The target is a carrier domain-containing protein from an unclassified Aureimonas, and the sequence shown may be one domain of it. Carrier domains are small helical proteins that hold reaction intermediates on a flexible, covalently attached arm. The binder is a nanobody, a single antibody domain that mostly reads its target through three loops, CDR1, CDR2 and CDR3. Both chains are numbered sequentially from their first residue, not by an antibody scheme.

Target sequence: MSHPQCDVVLAQVLHAVADVLNVPKTEIGIDTRAADLEAWDSFGHVRIVLALEQLFAVELSMAEIEAADSIAGLVSVIEAAGRRAEARPDQ

Starting binder sequence: QVQLAETGGGLVQPGGARTLSCAASESILYISRLGWYRQAPGKPRELVAEIHPLGKTTYGDSLKGRFTISRDNAANTVNLQMNNLAPEDTALYYCNAKLFGSFETYEYWGQGTQVTVSS

Structure prediction before any mutation:
């Protein structure tokens, strides 16, 4: 039985990455790494992070930004940041 | 293009409860913000509740914790549970969806459902 929160986060991360990088959603999935896509370079990565921070109303640390080199990685750091935001809701 | 259809409005006695439901024509998994707004006659439209992709909720001021927004991904709906209703809650209630794109935010509204609280 899928968890509703996880379904939403993955769907939104895939959509944001596809939109920012201008690649078809059919070409990416949870296992897609930054190295798999030429468009996912350092500038693309920064743009992805900014879009995700706005979308989820969270802040990612520099360590999280550097470590998240895949769709699954982005989902993981977004979920962790969401838990931090719950502890400090007005930041 | 997202179409939103509200249901659940009607006449309610003071102190009563009501659940509003909003069905979306597109998967709500891809909608950036889902929410409810209301407008009483002669007053500006105001935020009632909004739900974020991580499940964080935001409520309008002066609702006294009486309202709860939730999403139901299986039914593809966003719902508003309203408790302890009072005459000042009488309004047209609108479902709202925002989609964040790279260059624009697209905003969609339902036609609204009337909630009337009277003795």
């Amino acid at each position: 039985m899928s968890h509703p929160q996880c379904d939403v986060v993955l769907a939104q991360v895939l959509h944001a990455v596809a939109d920012v990088l201008n690649v078809p959603k059919t070409e990416i999935g949870i296992d897609t790494r930054a190295a798999d896509l030429e468009a996912w370079d350092s500038f693309g990565h920064v743009r992805i992070v900014l879009a995700l921070e706005q979308l989820f109303a969270v802040e990612l640390s520099m360590a999280e930004i550097e470590a998240a080199d895949s769709i699954a990685g982005l989902v993981s750091v977004i979920e962790a940041a969401g838990r931090r935001a719950e502890a400090r809701p007005d930041q | 293009q997202v179409q939103l259809a509200e249901t659940g409005g009607g006449l309610v006695q003071p102190g009563g409860a009501r659940t509003l439901s909003c069905a979306a024509s597109e998967s709500i998994l891809y909608i950036s913000r889902l929410g409810w707004y209301r407008q009483a006659p002669g007053k500006p439209r105001e935020l009632v509740a909004e739900i974020h992709p991580l499940g964080k909720t935001t409520y309008g001021d002066s609702l006294k914790g009486r309202f709860t927004i939730s999403r139901d991904n299986a039914a593809n709906t966003v719902n508003l549970q309203m408790n302890n209703l009072a005459p000042e809650d009488t309004a047209l209630y609108y479902c709202n969806a925002k989609l964040f794109g790279s260059f624009e935010t697209y905003e969609y509204w339902g036609q609204g459902t009337q909630v009337t609280v009277s003795s």

The complexes, and the effects of mutations on them, are computed, not measured. Whether any of these designs really binds is unknown.

The site on the target is mostly helical and mixes greasy and polar residues. In the starting model, the binder's CDR1 lies along the target's first helix: L29 packs on D7 and V8, Y30 packs on A11, and the backbones of L29 and I31 hydrogen-bond to Q12. The R33 side chain hydrogen-bonds to the backbone of the target's Q54 and L55. In CDR2, P53 packs on Q12, L55 and F56, while L54 packs on F56 and its backbone bonds to Q5. In CDR3, F100 packs on L55, and S102 bonds to D19 through both side chain and backbone. This design is the first parent. Each variant is compared with the current parent, and replaces it only when its predicted effect is positive.

The first variant carries L54M/F100M, one mutation in CDR2 and one in CDR3. In the parent, L54 packs on the target's F56 and F100 packs on its L55. The predicted effect is negative, and the parent is kept. The model does not place either methionine reliably, so no new contacts can be read. Methionine lacks the aromatic ring of F100, which may weaken packing, but the pair cannot be separated.

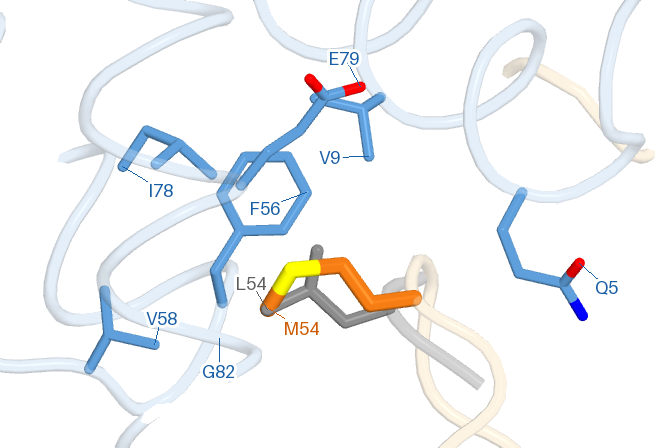
Close-up of L54M, with the old side chain in gray, the new one in orange and target residues, including Q5, F56, I78 and G82, in blue. Throughout, dashed lines are the polar contacts of just the one model drawn; the text follows the consensus of the predictions, so the two can differ.

Next is S32Y, a single mutation in CDR1. The parent's S32 is a small polar residue sitting lightly near the target's Q12 and L55. Here the predicted effect is strongly negative, so the parent does not change. The new tyrosine has no dependable position in the model. A plausible reason is size: tyrosine is far bulkier than serine, and this spot may have little room.

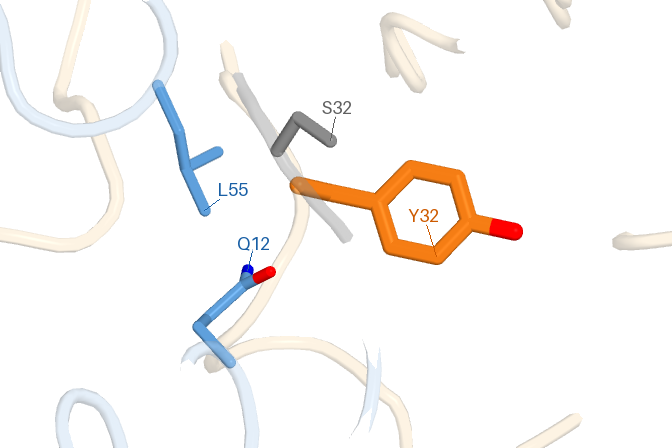
Close-up of S32Y near target residues Q12 and L55, with the variant laid onto the earlier design's pose.

Y30I/I31A changes two neighbours in CDR1. Y30 packs on the target's A11, and the backbone of I31 hydrogen-bonds to Q12. The pair has a negative predicted effect and is not carried forward. Neither new residue is placed with confidence. Both mutations remove side-chain bulk, which may leave the loop with less to pack, though the share of each is unknown.

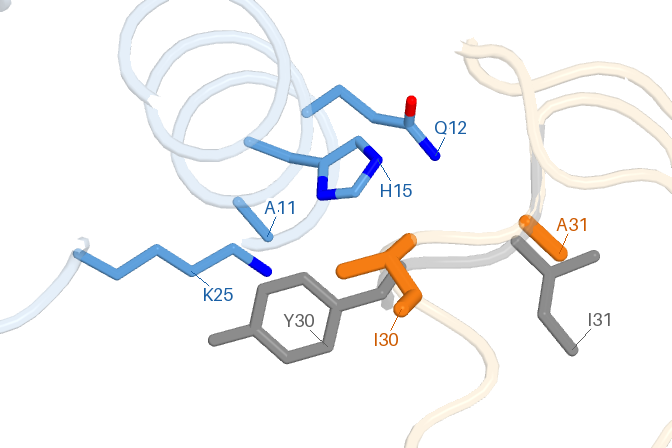
Close-up of Y30I/I31A, with target residues A11, Q12, H15 and K25 drawn.

R33A/G101N pairs a CDR1 mutation with one in CDR3. The parent's R33 side chain hydrogen-bonds to the backbone of the target's Q54 and L55, while G101 only just approaches D19. The predicted effect is positive, and this variant becomes the new parent. A33 has no lasting contact with the target, but N101 hydrogen-bonds to H15. Y30 now packs on H15, F100 on A51 and F103 on L50, while the backbone bonds from I31 to Q12 and from L54 to Q5 disappear. Asparagine brings a polar side chain that glycine lacks, and its bond to H15 may help outweigh the losses; the two mutations were not tested apart.

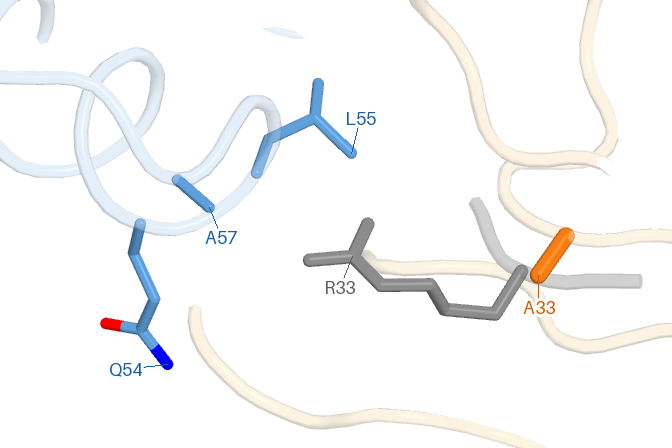
Close-up of R33A, with target residues Q54, L55 and A57 drawn.

From this parent, L54G/F103V alters CDR2 and CDR3. L54 packs on the target's F56, and F103 packs on L50 and A51. The predicted effect is strongly negative, leaving the parent in place. The model offers no firm position for G54 or V103. Both replacements are smaller, and G54 has no side chain to pack at all, so lost hydrophobic surface is a likely cause, shared in unknown proportion.

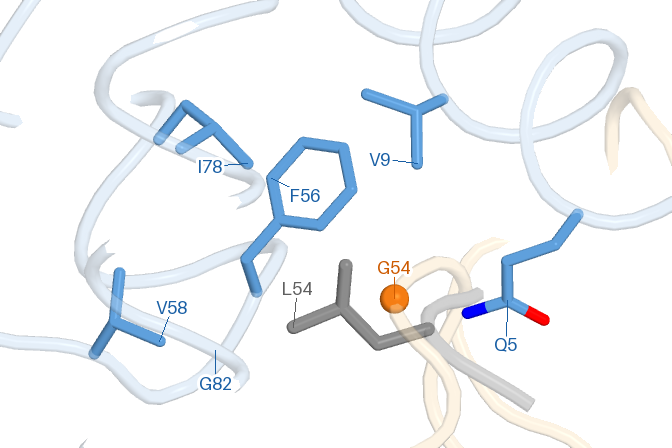
Close-up of L54G, with target residues including Q5, F56, I78 and G82 drawn.

Y30L/S32F returns to CDR1. In the parent, Y30 packs on the target's A11 and H15 and its backbone bonds to Q12, while S32 lies close to Q12 and L55 with little contact. Again the predicted effect is strongly negative, and the mutations are dropped. Neither new side chain is reliably placed. Phenylalanine is much larger than serine, so crowding at position 32 may contribute, but Y30L changes at the same time.

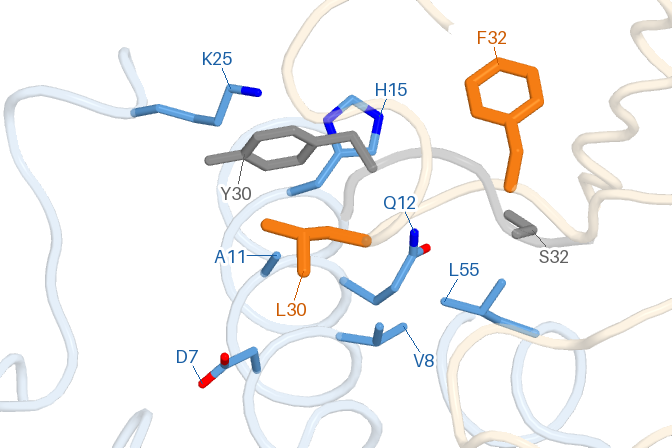
Close-up of Y30L/S32F with target residues including A11, Q12, H15 and L55, the variant laid onto the earlier design's pose.

I28V is a small change at the start of CDR1, where I28 has no lasting contact with the target. Its predicted effect is positive, and the variant becomes the parent. The backbone of V28 now hydrogen-bonds to the target's Q12. Elsewhere, the backbone of P53 and the side chain of the framework residue N73 each bond to Q5. Valine is slightly smaller than isoleucine, which may let the loop settle a little differently; the gains are polar contacts, not better packing by the valine itself.

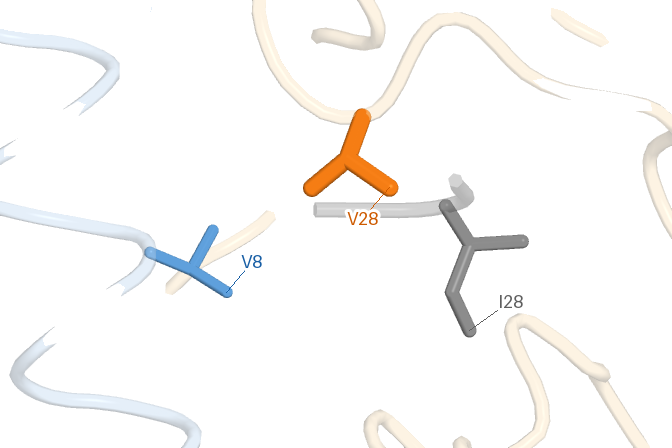
Close-up of I28V near target residue V8, with the old binder laid onto the new pose.

H52D/K56R lies wholly in CDR2. H52 packs on the target's A57, and K56 comes near A57 and A85 without much contact. For this pair the predicted effect is strongly negative, and the parent remains. The model cannot settle where D52 and R56 go. Aspartate is smaller than histidine and negatively charged, so it may be a poor match for packing on an alanine. K56R keeps the positive charge, but its own effect is not isolated.

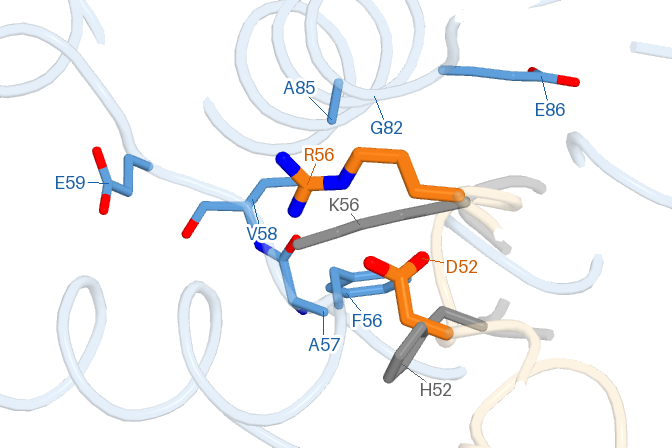
Close-up of K56R/H52D with target residues including F56, A57, A85 and E86, the variant laid onto the earlier design's pose.

L54I/S102I makes two isoleucines, one in CDR2 and one in CDR3. The parent's L54 packs on the target's F56, I78 and G82, and S102 bonds to D19 through side chain and backbone. The predicted effect is strongly negative, so neither mutation is kept. There is no trustworthy new pose. Isoleucine has no hydroxyl, so it cannot replace the bond from serine's side chain to D19. That may matter, although the change at L54 could contribute too.

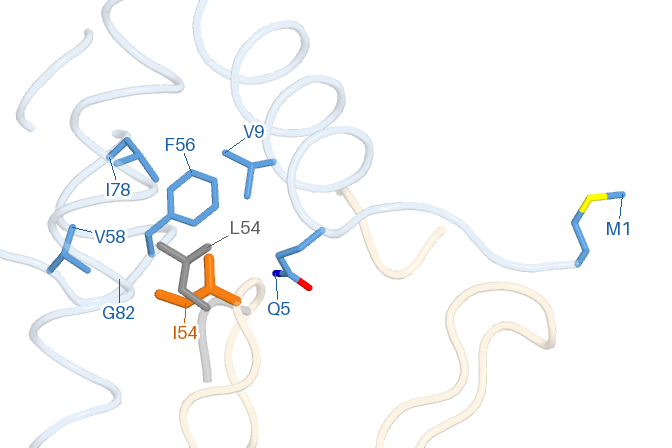
Close-up of L54I, with target residues including Q5, F56, I78 and G82 drawn.

I31P/N101K joins CDR1 and CDR3. I31 sits lightly against the target's Q12 and L55, and N101 hydrogen-bonds to H15. The variant has a strongly negative predicted effect and is set aside. The backbone of P31 does bond to Q12, and Y30 gains packing and a backbone bond there. In exchange, L29 loses its packing on A11 and its backbone bond to Q12, Y30 leaves H15, and K101 loses the bond to H15, ending up only near D19. Lysine's positive charge might be expected to suit D19, but the model shows no salt bridge between them. Two mutations are mixed here, so the cause stays open.

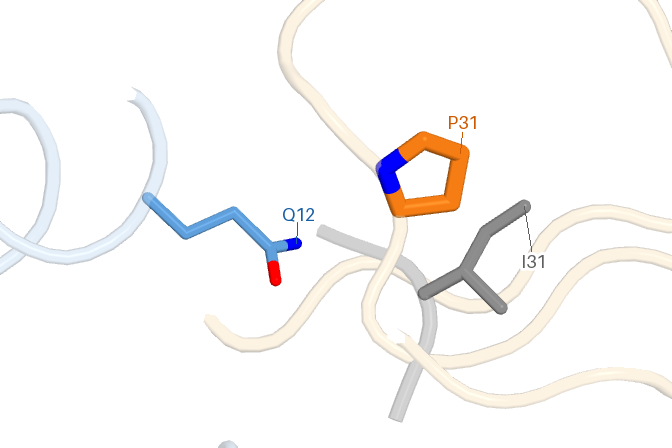
Close-up of I31P, with target residue Q12 drawn.

Y30W/G55A affects CDR1 and CDR2. Y30 packs on the target's H15, and G55 lies at the edge of contact with E86. The predicted effect is negative, and the parent carries on. W30 still packs on H15, while A55 has no lasting contact. The bonds from P53 and N73 to Q5 are gone. Tryptophan preserves the aromatic character but is larger than tyrosine, and that extra size may disturb the fit; G55A could equally be involved.

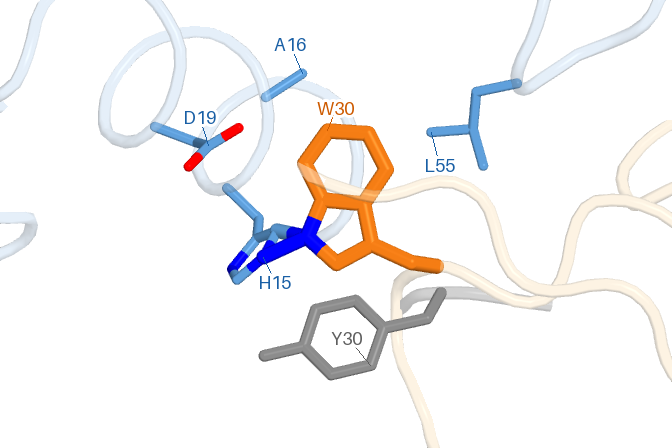
Close-up of Y30W, with target residues H15, A16, D19 and L55 drawn.

Y30R/F100Y changes CDR1 and CDR3. Y30 packs on the target's H15, and F100 packs on A51, Q54 and L55. This combination too has a negative predicted effect, so it goes no further. R30 still packs on H15, but Y100 packs only on Q54. The S32 side chain gains bonds to the backbone of Q54 and L55, while N101 loses H15 and S102 loses both its bonds to D19. Tyrosine's added hydroxyl makes the ring more polar, perhaps less suited to the greasy patch at A51 and L55.

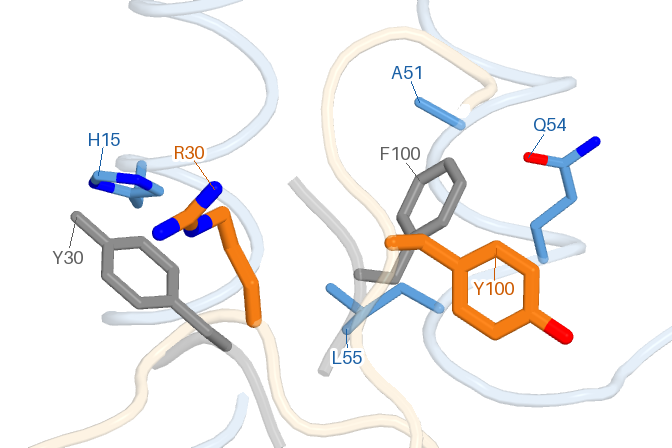
Close-up of F100Y/Y30R, with target residues H15, A51, Q54 and L55 drawn.

S32V tests CDR1 position 32 alone. In this parent, S32 packs on the target's L55. The predicted effect is strongly negative, and serine is retained. V32 has no reliable placement. Valine is greasy, which might seem to suit L55, but it is bulkier than serine and has no hydroxyl; either difference may count against it.

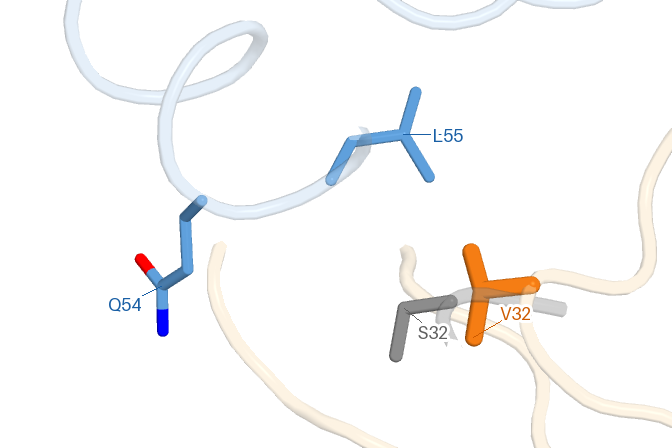
Close-up of S32V, with target residues Q54 and L55 drawn.

I31P now appears by itself. As before, the parent's I31 makes only light contact with the target's Q12 and L55. Its predicted effect is strongly negative, and the parent is unchanged. The pose shifts: P31 bonds to Q12 through its backbone and Y30 packs on A11 and Q12, but L29 loses A11 and its backbone bond to Q12, and S32 loses L55. Proline is unusually rigid, so it may force CDR1 into a less suitable shape. Since this mutation alone has such an effect, N101K is not needed to account for the earlier pair.

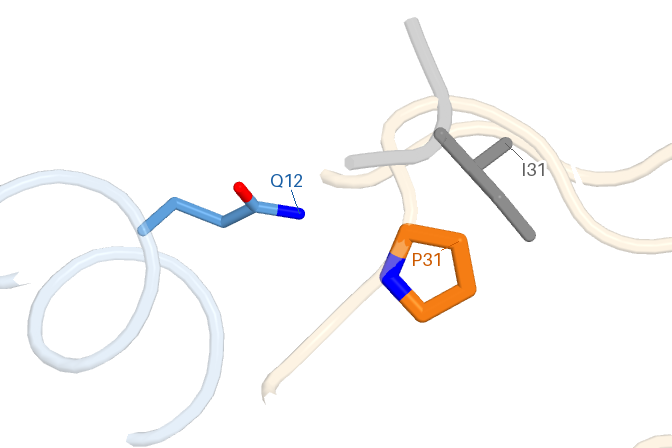
Close-up of I31P as a single mutation, with target residue Q12 drawn.

L99A trims a CDR3 residue that has no lasting contact with the target. The predicted effect is neutral, and the parent is kept. A99 makes no lasting contact either, although F100 loses its packing on L55 and F103 its packing on L50. Removing bulk that does not touch the target may cost little directly; why the lost aromatic contacts do not show up as a penalty is unclear.

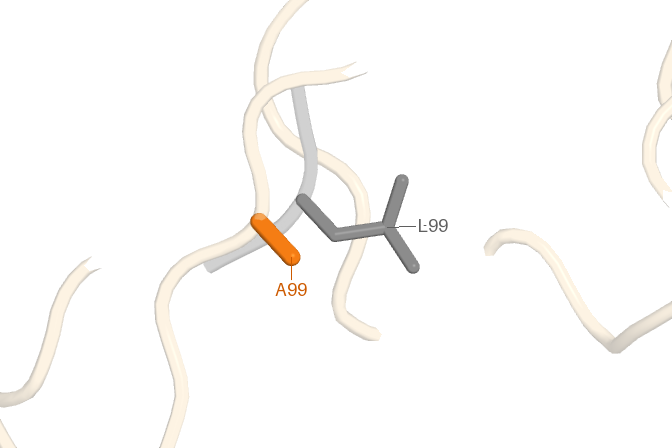
Close-up of L99A, with no target residue close enough to be drawn.

Y30L/S32M alters two CDR1 positions. Y30 packs on the target's H15 and S32 on its L55. The predicted effect is negative, so the parent persists. L30 still packs on H15 and M32 on L55, so the listed contacts do not explain the result. Leucine does lack tyrosine's aromatic ring, and methionine is larger than serine; either could make the fit poorer.

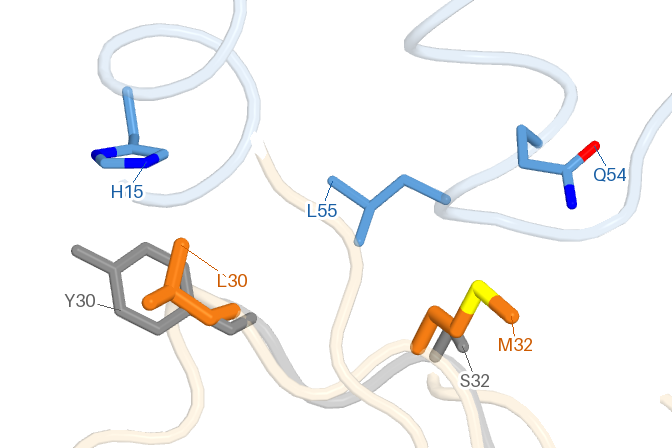
Close-up of Y30L/S32M, with target residues H15, Q54 and L55 drawn.

L29D/Y30I is another CDR1 pair. L29 packs on the target's A11, Q12 and H15 and its backbone bonds to Q12, while Y30 packs on H15. The predicted effect is neutral, and the variant is not carried forward. D29 keeps the backbone bond to Q12 and the packing on H15, and forms a salt bridge with K25. I30 still packs on H15, and the backbone of I31 gains a bond to Q12. The attraction between aspartate and lysine may offset the lost greasy packing at position 29.

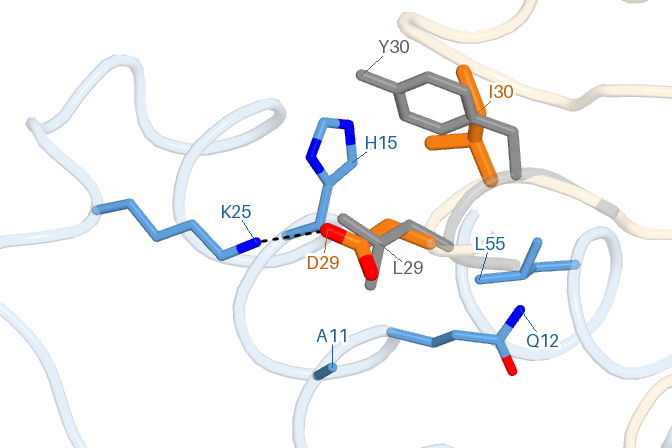
Close-up of L29D/Y30I, with target residues A11, Q12, H15, K25 and L55 drawn.

S32I/F103Y links CDR1 and CDR3. S32 packs on the target's L55, and F103 packs on V20, R47, L50 and A51. The predicted effect is strongly negative, and both original residues are kept. Neither I32 nor Y103 is placed with confidence. Isoleucine is bulkier than serine, so crowding at position 32 is again a candidate, while the part played by F103Y remains unresolved.

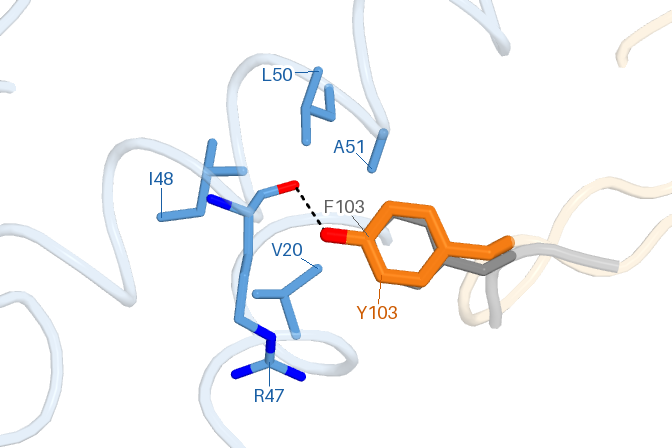
Close-up of F103Y, with target residues V20, R47, I48, L50 and A51 drawn.

T57L/Y59T changes the far end of CDR2, where neither T57 nor Y59 has a lasting contact with the target. The predicted effect is positive, and the variant becomes the parent. L57 now comes close to the target's P89, D90 and Q91, and T59 to D90, though only lightly, while N73 loses its bond to Q5. Leucine offers more greasy surface than threonine, which may help beside P89, but such faint contacts explain the gain only in part.

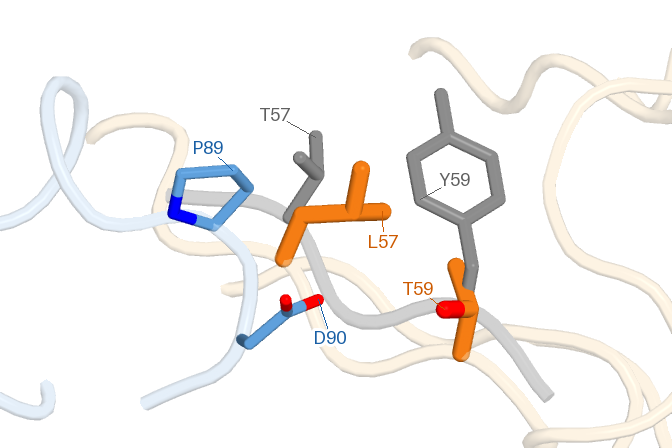
Close-up of T57L/Y59T, with target residues P89 and D90 drawn.

That last variant is the overall best. It combines I28V, R33A, T57L, Y59T and G101N, and its predicted effect relative to the starting design is strongly positive, with moderate confidence in the modelled interface.

Final binder sequence: QVQLAETGGGLVQPGGARTLSCAASESVLYISALGWYRQAPGKPRELVAEIHPLGKLTTGDSLKGRFTISRDNAANTVNLQMNNLAPEDTALYYCNAKLFNSFETYEYWGQGTQVTVSS

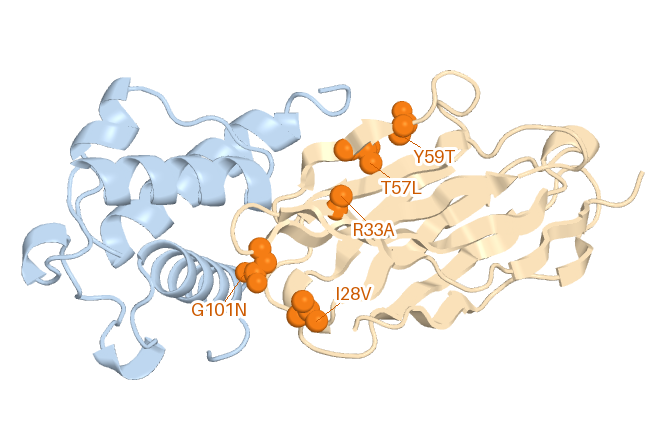
The whole final complex, with the target in pale blue, the binder in pale orange and the side chains that differ from the start as orange spheres.

In the final model, three zones carry the interface, and the predictions favor a different kind of side chain in each. Along the target's first helix, CDR1 supplies L29, Y30 and S32. Position 29 can be greasy, or apparently acidic where it can reach K25, since L29D is neutral alongside Y30I. An aromatic residue at 30 is a sensible default against H15, but not a proven need: the replacements there were always tested in company, and one such pair is neutral. Position 32 asks for something small. Every larger residue tried there comes with a negative predicted effect, and tyrosine and valine do so alone. Proline at 31 is best avoided.

CDR2 meets the patch formed by F56, A57, I78 and G82. L54 fills it with greasy bulk, and no variant that replaces it is favored, though each also carries another mutation. H52 packs on A57, and an acidic residue there looks risky. Farther along, a leucine at 57 and a threonine at 59 are favored as a pair near the target's end, where the framework residue K64 also forms a salt bridge with D90.

In CDR3, F100 and F103 favor a full, nonpolar aromatic ring against A51, L55 and V20. Between them, a polar N101 meets H15 and S102 meets D19, so greasy replacements at 102 are doubtful. Not every contact has to be kept: R33 gives up its bonds to the target's backbone in a favored pair. The predictions therefore favor filling the greasy patches, matching the polar spots, keeping position 32 small, and judging each mutation by the whole interface.